# Minibinder variants against a DUF3253 domain-containing protein

A tryptophan set among arginines marked the modelled binding site on this target, a DUF3253 domain-containing protein from Pseudomonadota. All structures and effects on binding described here were computed, not measured.

Target sequence: MTDDRSDTIETAILERVHAREPGATICPSEVARGLWAANEWRSRMDDVRAAAARLAEAGDVVATQHGATVDIRTARGPIRIGRPADNAS

Starting minibinder, 84 residues: NKFGVDLDELARKVKALSEAVKRDPYLLAFFIVYIIDEIVEKKGMRLTDKHVDEIDEIIEEGKKKGDSLEEIAEKIVKRVLNNQ

Co-folded model of the target and the binder:
């Protein structure tokens, strides 16, 4: 289990990505809505993107756009977050 | 099946975005999708990757054509969210 100072946002991203069937993706805002109140979660979206970027750099998630893997830090427009293609498919 | 998204609700939430977001076409697309995802999730449904791609395309085209935010929201609702 993560300790209490590990990135709570990273843990939440991983939980949601892995709760989905293989190949399914999530919207990053789903993570924020689960962690913060209805009137706060939008202000947290930069933090969610940063956490997703750290996970992607570590190889723990992938971001996609129009069916292609993208770099979260430079992507323009909406992205989806999913499991990496860890079985080399 | 249709999501049943209310155009007036979507338009109001999009209009409430900050001016910095509204002026940046990439941030605008992010937040419009975030708003729609919230609305759809409250109805017990989920956007697919295809829905998100189509929404992004409508926003990009609308910005190029000079469509208003309300016109963009209307196209999204009619073409993607309430279309079979």
């Amino acid at each position: 289990m993560t300790d209490d100072r590990s990135d709570t946002i990273e843990t939440a991203i991983l939980e949601r990505v892995h709760a989905r069937e293989p190949g399914a993706t999530i919207c990053p805002s789903e993570v924020a809505r689960g962690l913060w109140a209805a009137n706060e979660w939008r202000s947290r979206m930069d933090d969610v993107r940063a956490a997703a970027a750290r996970l992607a750099e570590a190889g723990d998630v992938v971001a996609t756009q129009h069916g292609a893997t993208v770099d979260i830090r430079t992507a323009r427009g909406p992205i989806r977050i999913g499991r990496p293609a860890d079985n080399a498919s | 099946n249709k999501f049943g998204v209310d155009l007036d609700e979507l338009a109001r939430k999009v209009k409430a975005l900050s001016e910095a977001v509204k002026r940046d076409p990439y941030l605008l697309a992010f937040f419009i999708v975030y708003i729609i995802d919230e609305i759809v999730e409250k109805k017990g449904m989920r956007l697919t990757d295809k829905h998100v791609d189509e929404i992004d395309e409508i926003i990009e085209e609308g910005k190029k054509k000079g469509d208003s935010l309300e016109e963009i929201a209307e196209k999204i609702v009619k073409r993607v969210l309430n279309n079979q």

The binder's third helix lay across the target's Trp41, Arg33, Met45 and Pro78, while the following loop and fourth helix reached target Glu30, Thr25, Arg80 and His66. Each variant was made from the best design so far and ranked against it.

## L17R/F30A/E38N

In the binder's third helix, Phe30 rested on target Arg49, Gly77 and Pro78, and Glu38 on target Arg33 and Trp41. Loop residue Leu17 had no steady contact. The variant was a poorer predicted binder and could not be placed confidently on the target. No single mutation could be blamed.

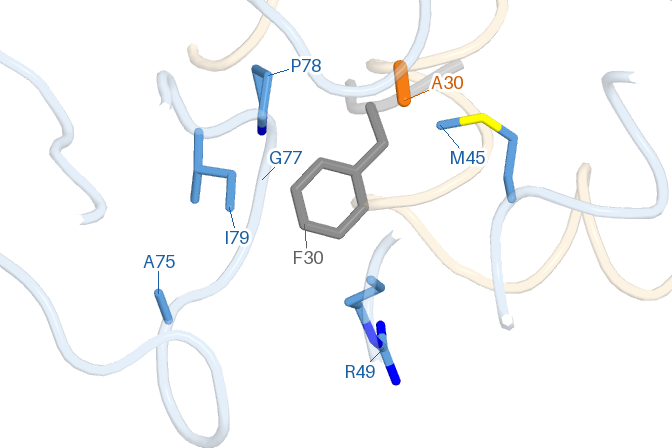
F30A near target Arg49, Gly77 and Pro78, with the old side chain gray, the new one orange and target residues blue. In every panel, a dashed line is a polar contact in that particular model; the description keeps to bonds found in a majority of the models.

## Y34D

Binder Tyr34, in the third helix, lay against target Cys27, Ser29, Trp41 and Met45. With aspartate there, predicted binding was essentially unchanged, and the mutation was not kept. Asp34 still touched Ser29 and Trp41 and formed a hydrogen bond to the serine, which may have offset the loss of the ring.

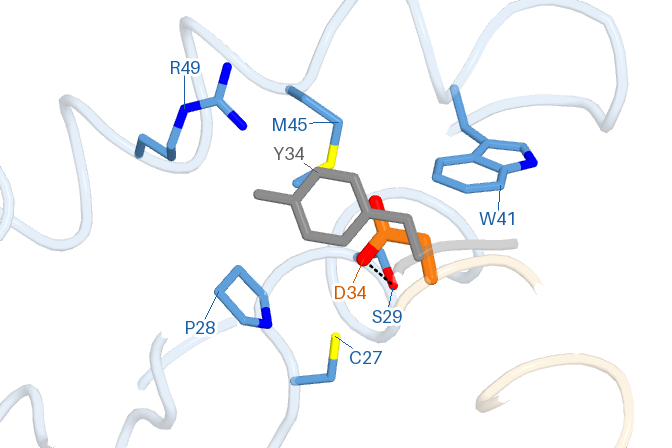
Y34D among target Cys27, Ser29, Trp41 and Met45.

## Y34R/D53N/D56E

Alongside Tyr34, this variant changed the binder's fourth-helix Asp53 and Asp56, both hydrogen-bonded to target His66. The modelled interaction got weaker, with no reliable pose. Added positive charge may have suited the arginine-rich site badly, although the mutations were not separated.

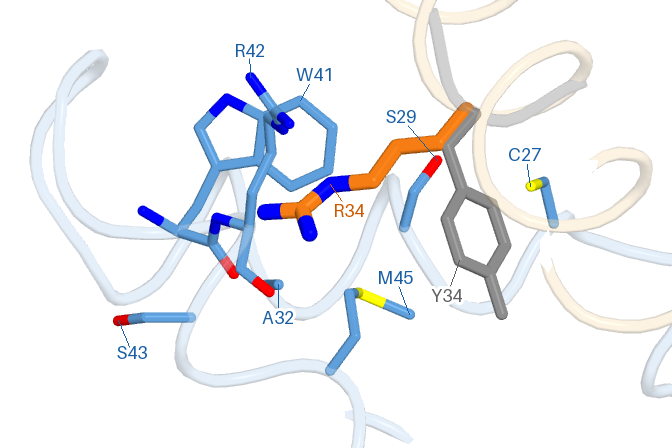
Y34R laid onto the earlier design's pose, near target Ser29, Trp41 and Arg42.

## D49E

Asp49, in the binder's fourth helix, made a hydrogen bond to target Thr25 and a salt bridge to target Arg80. Lengthening it to glutamate was predicted to be harmful, and the binder's placement became uncertain. Since the charge was preserved, the extra methylene probably put the carboxylate out of register with its partners.

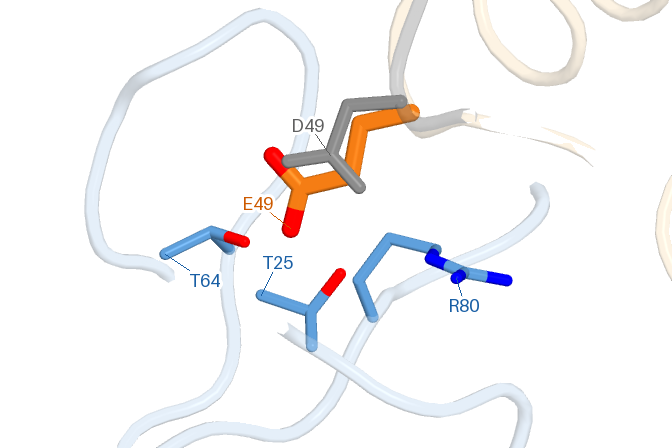
D49E laid onto the earlier pose, beside target Thr25 and Arg80.

## F31Y

Binder Phe31 leaned on target Met45 from the third helix. Adding a hydroxyl was predicted to be harmless, but brought no gain and was not retained. Tyr31 only grazed target Met45 and Asp46, suggesting that close packing here mattered little.

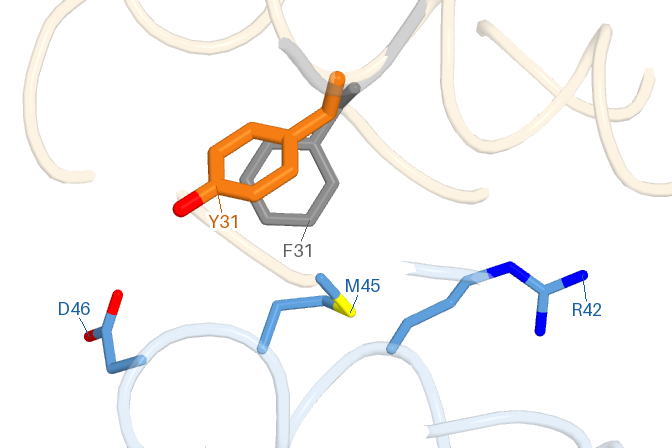
F31Y near target Arg42, Met45 and Asp46.

## D49I/D53L/E57A

Three acids in the binder's fourth helix became nonpolar. Asp49 had engaged target Thr25 and Arg80, Asp53 had engaged target His66, and Glu57 had no steady partner. Predicted binding was reduced, and no dependable complex emerged. The new side chains could form neither hydrogen bonds nor salt bridges, a plausible cause.

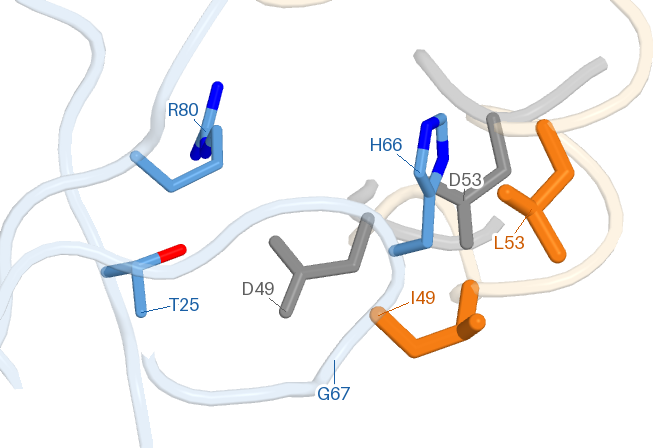
D49I/D53L with target Thr25, His66 and Arg80.

## L47R

Leu47, in the loop after the binder's third helix, brushed target Arg80. Arginine made this a poorer predicted binder, without a trustworthy pose. Repulsion between the two arginines was one possible reason.

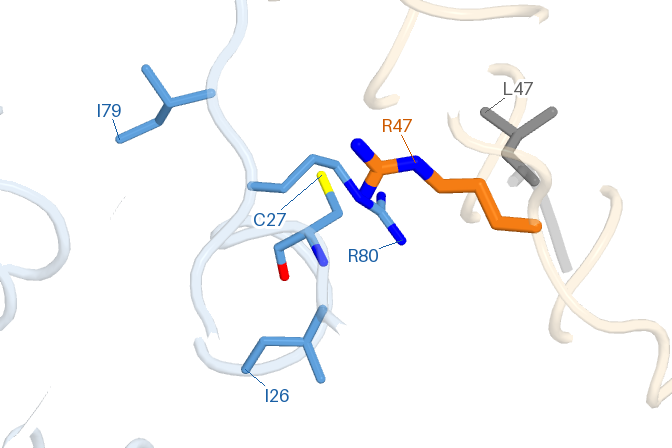
L47R laid onto the earlier pose, near target Cys27 and Arg80.

## F30L/E38M/E41F

Binder Phe30 touched target Arg49, Gly77 and Pro78, while binder Glu38 and Glu41 both met target Arg33, the latter through a salt bridge. Together the mutations weakened the modelled interaction and left its geometry unresolved. Removing two acids near Arg33 may have contributed.

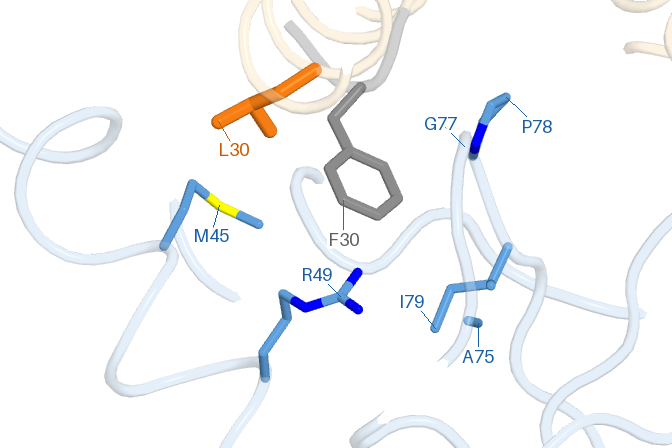
F30L laid onto the earlier pose, near target Arg49 and Pro78.

## R46E

The binder's loop residue Arg46 formed a salt bridge with target Glu30, but also sat near the like charges of target Arg16 and Arg20. Reversing its charge reduced predicted binding. No convincing pose remained, perhaps because repulsion from Glu30 outweighed any attraction to the arginines.

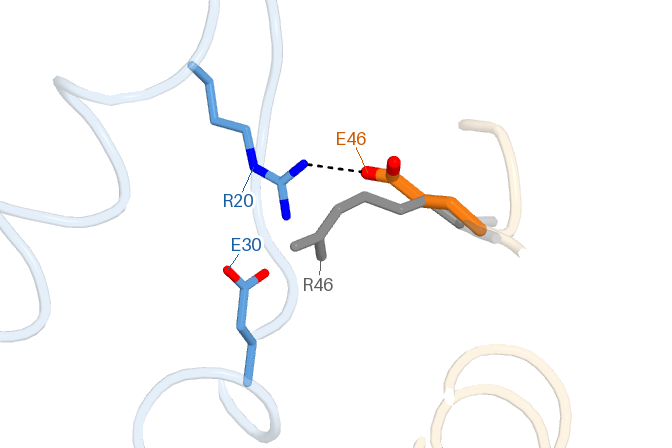
R46E with target Arg20 and Glu30.

## D49Q

A longer, neutral amide replaced binder Asp49, the partner of target Thr25 and Arg80. The mutation was predicted to be harmful, and the binder could not be positioned reliably. Glutamine can form hydrogen bonds, but presumably lacked the charge and fit of aspartate.

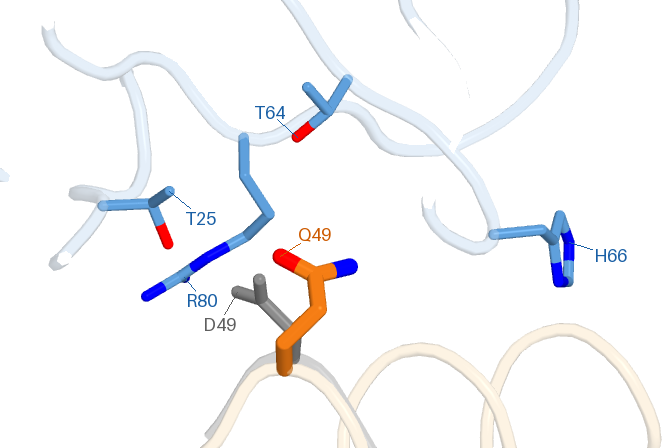
D49Q laid onto the earlier pose, near target Thr25, His66 and Arg80.

## E38I

Binder Glu38 lay against target Arg33 and Trp41. Isoleucine gave a poorer predicted binder with no settled placement. A branched hydrocarbon probably suited the neighbouring arginine less well than a flexible acid.

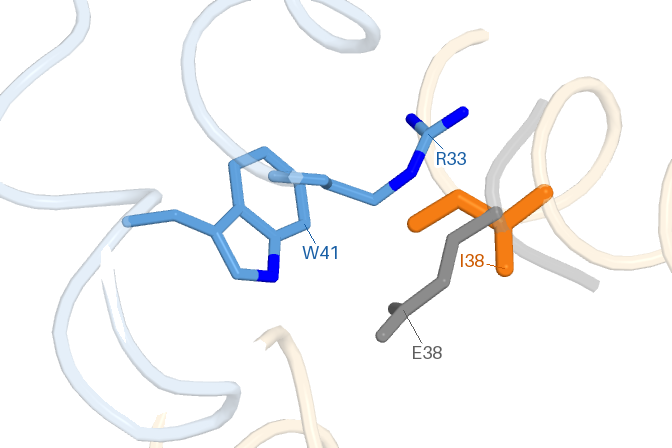
E38I laid onto the earlier pose, beside target Arg33 and Trp41.

## D49I

This time binder Asp49, facing target Thr25 and Arg80, became isoleucine on its own. The modelled interaction weakened, and the pose was uncertain. Taken with glutamate and glutamine, this suggested that the position needed both a short reach and a negative charge.

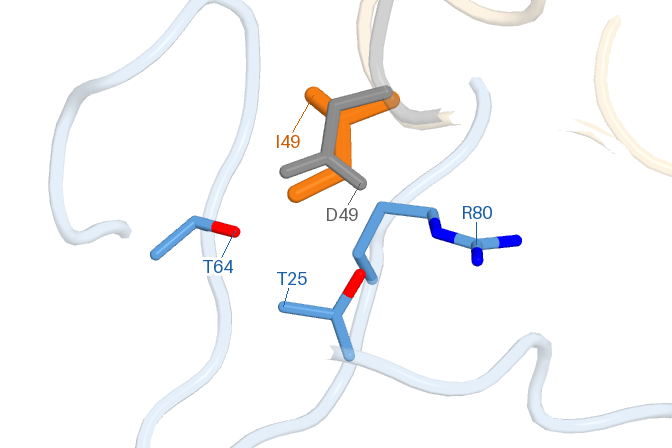
D49I laid onto the earlier pose, near target Thr25, Thr64 and Arg80.

## L27K

The starting sequence was still the best design so far, and its third-helix Leu27 had no steady target contact. With lysine there, predicted binding was greatly improved, and the mutation was carried forward. Lys27 formed a salt bridge with target Asp46, apparently putting an idle position to use. Contacts also shifted elsewhere: binder Glu57 now touched target His66, while binder Asp53 lost a hydrogen bond to it.

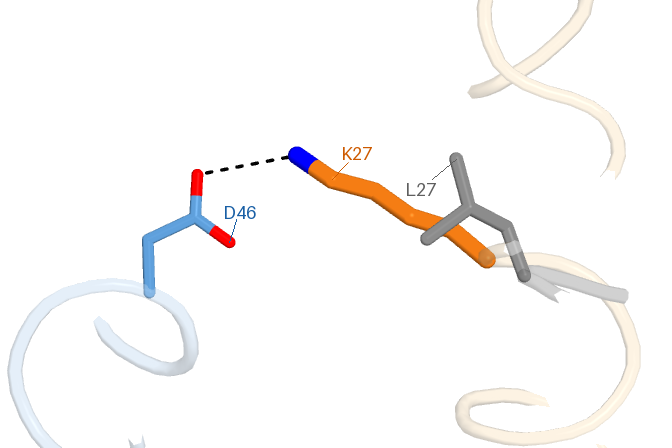
L27K beside target Asp46.

## F30E

In the Lys27 design, binder Phe30 rested on target Arg49 and Gly77. Glutamate was predicted to be helpful, and this variant became the best design so far. The new side chain kept the Gly77 contact and formed a salt bridge with Arg49. Pairing with the arginine's charge seemed more useful than covering it with a ring.

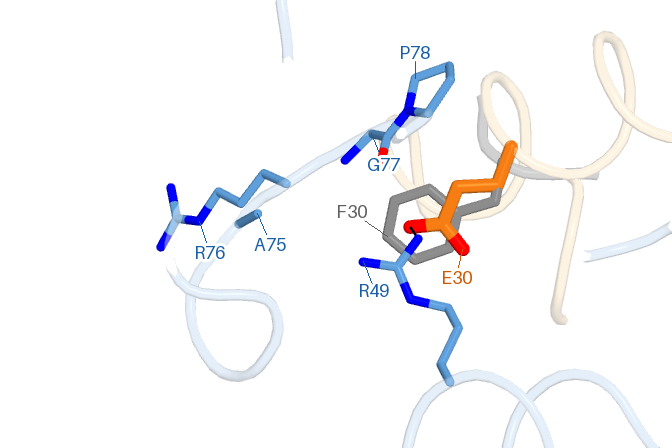
F30E near target Arg49, Gly77 and Pro78.

## E38I on the L27K/F30E background

Binder Glu38 still touched target Arg33 and Trp41. With isoleucine, the variant was a far poorer predicted binder. Ile38 retained both contacts, so the loss probably reflected the missing negative charge more than missing packing.

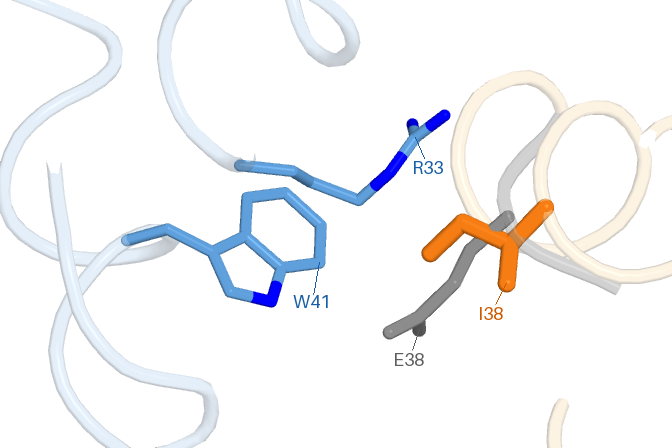
E38I beside target Arg33 and Trp41.

## E57V

Glu57, in the binder's fourth helix, lay against target His66. Valine left predicted binding about the same and was not adopted. It scarcely reached the histidine, suggesting that this contact was dispensable.

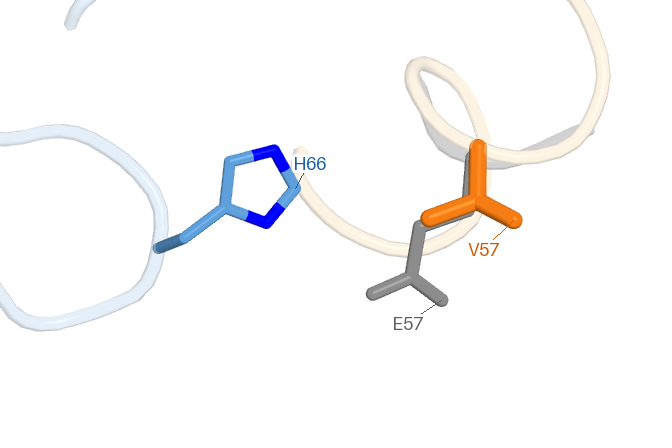
E57V beside target His66.

## F31D

Binder Phe31 now contacted target Arg42 as well as Met45. Aspartate was predicted to be harmless, though it was not kept. Asp31 had no steady partner, and binder Lys27 lost its bridge to target Asp46. New contacts with target Gly77 and Pro78 may have compensated, or that bridge may have been only part of the lysine's benefit.

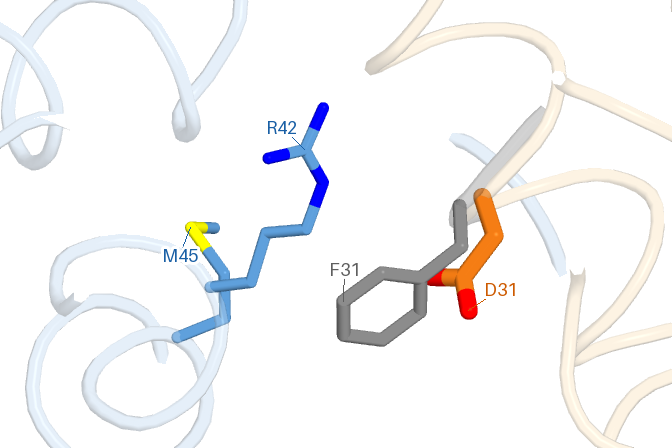
F31D near target Arg42 and Met45.

## F31D/D37N/E41G

Here F31D was combined with mutations of binder Asp37 and Glu41, both salt-bridged to target Arg33. The modelled interaction got much weaker. Asp31 paired with target Arg42 and Asn37 still touched target Cys27, but both Arg33 bridges disappeared. So did the binder's Lys27 bridge and its Leu47 backbone hydrogen bond to target Arg80. As F31D alone was tolerated, losing the two acids was the likelier cause, perhaps with glycine also loosening the helix.

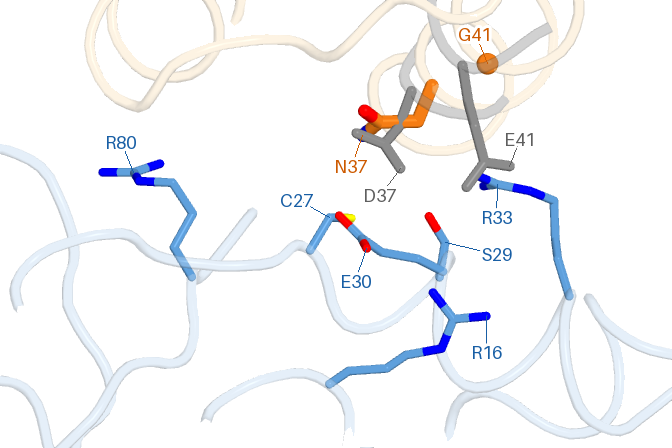
D37N/E41G near target Cys27, Glu30 and Arg33.

## K2N/I59V/E60R

Neither Lys2, in the binder's N-terminal loop, nor Ile59 and Glu60, in its fourth helix, had steady target contacts. The variant was a better predicted binder, and all three mutations were kept. Only Arg60 reached the target, grazing His66, while binder Tyr26 gained contact with target Gly77, and binder Glu30 and Val52 with target Pro78. These small shifts did not clearly explain the gain.

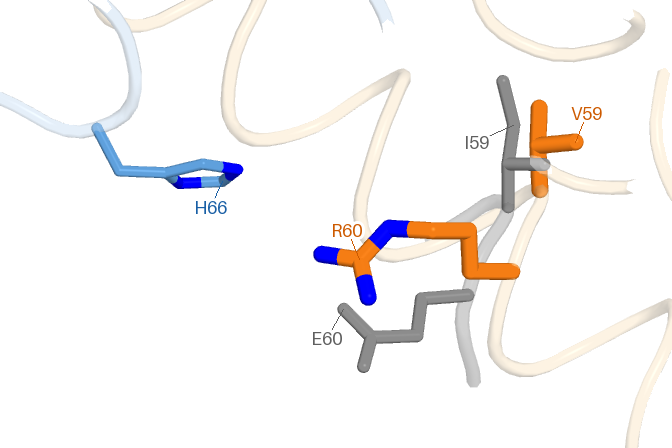
I59V/E60R with target His66.

## What the target wanted from a binder

The best design overall carried K2N/L27K/F30E/I59V/E60R. It was a far better predicted binder than the start, with a confidently modelled interface.

Final sequence: NNFGVDLDELARKVKALSEAVKRDPYKLAEFIVYIIDEIVEKKGMRLTDKHVDEIDEIVREGKKKGDSLEEIAEKIVKRVLNNQ

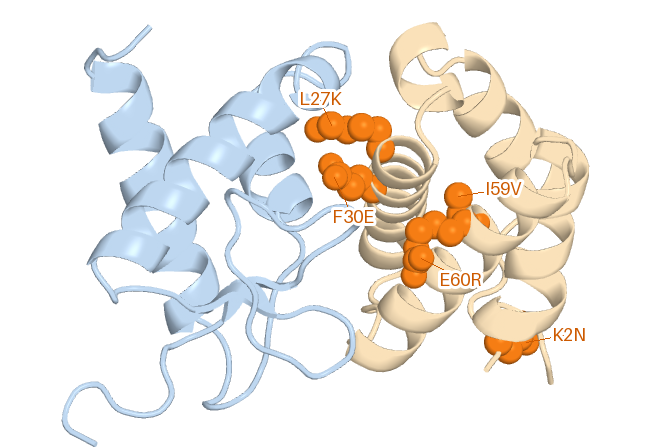
The final complex, with the target pale blue, the binder pale orange and side chains that differ from the start as orange spheres.

The predictions favored acids facing the target's arginines: binder Glu30 at Arg49, binder Asp37 and Glu41 at Arg33, binder Glu38 at Arg33 and Arg42, and the short binder Asp49 at Arg80 and Thr25. Basic side chains were favored opposite the target's acids, with binder Lys27 at Asp46 and binder Arg46 at Glu30.

Around these pairs, binder Ala29, Val33 and Val52 covered target Pro78, and binder Asp53 and Asp56 hydrogen-bonded to target His66, although none was tested alone. Binder positions 31, 34 and 57 tolerated the single mutations tried, including loss of the Tyr34 ring beside target Trp41.

The predictions disfavored lengthening or neutralizing binder Asp49, placing isoleucine at 38, reversing the charge at 46, adding arginine at 47 and, in combined mutations, removing the acids around target Arg33. Overall, they favored well-placed complementary charges over added hydrophobic surface.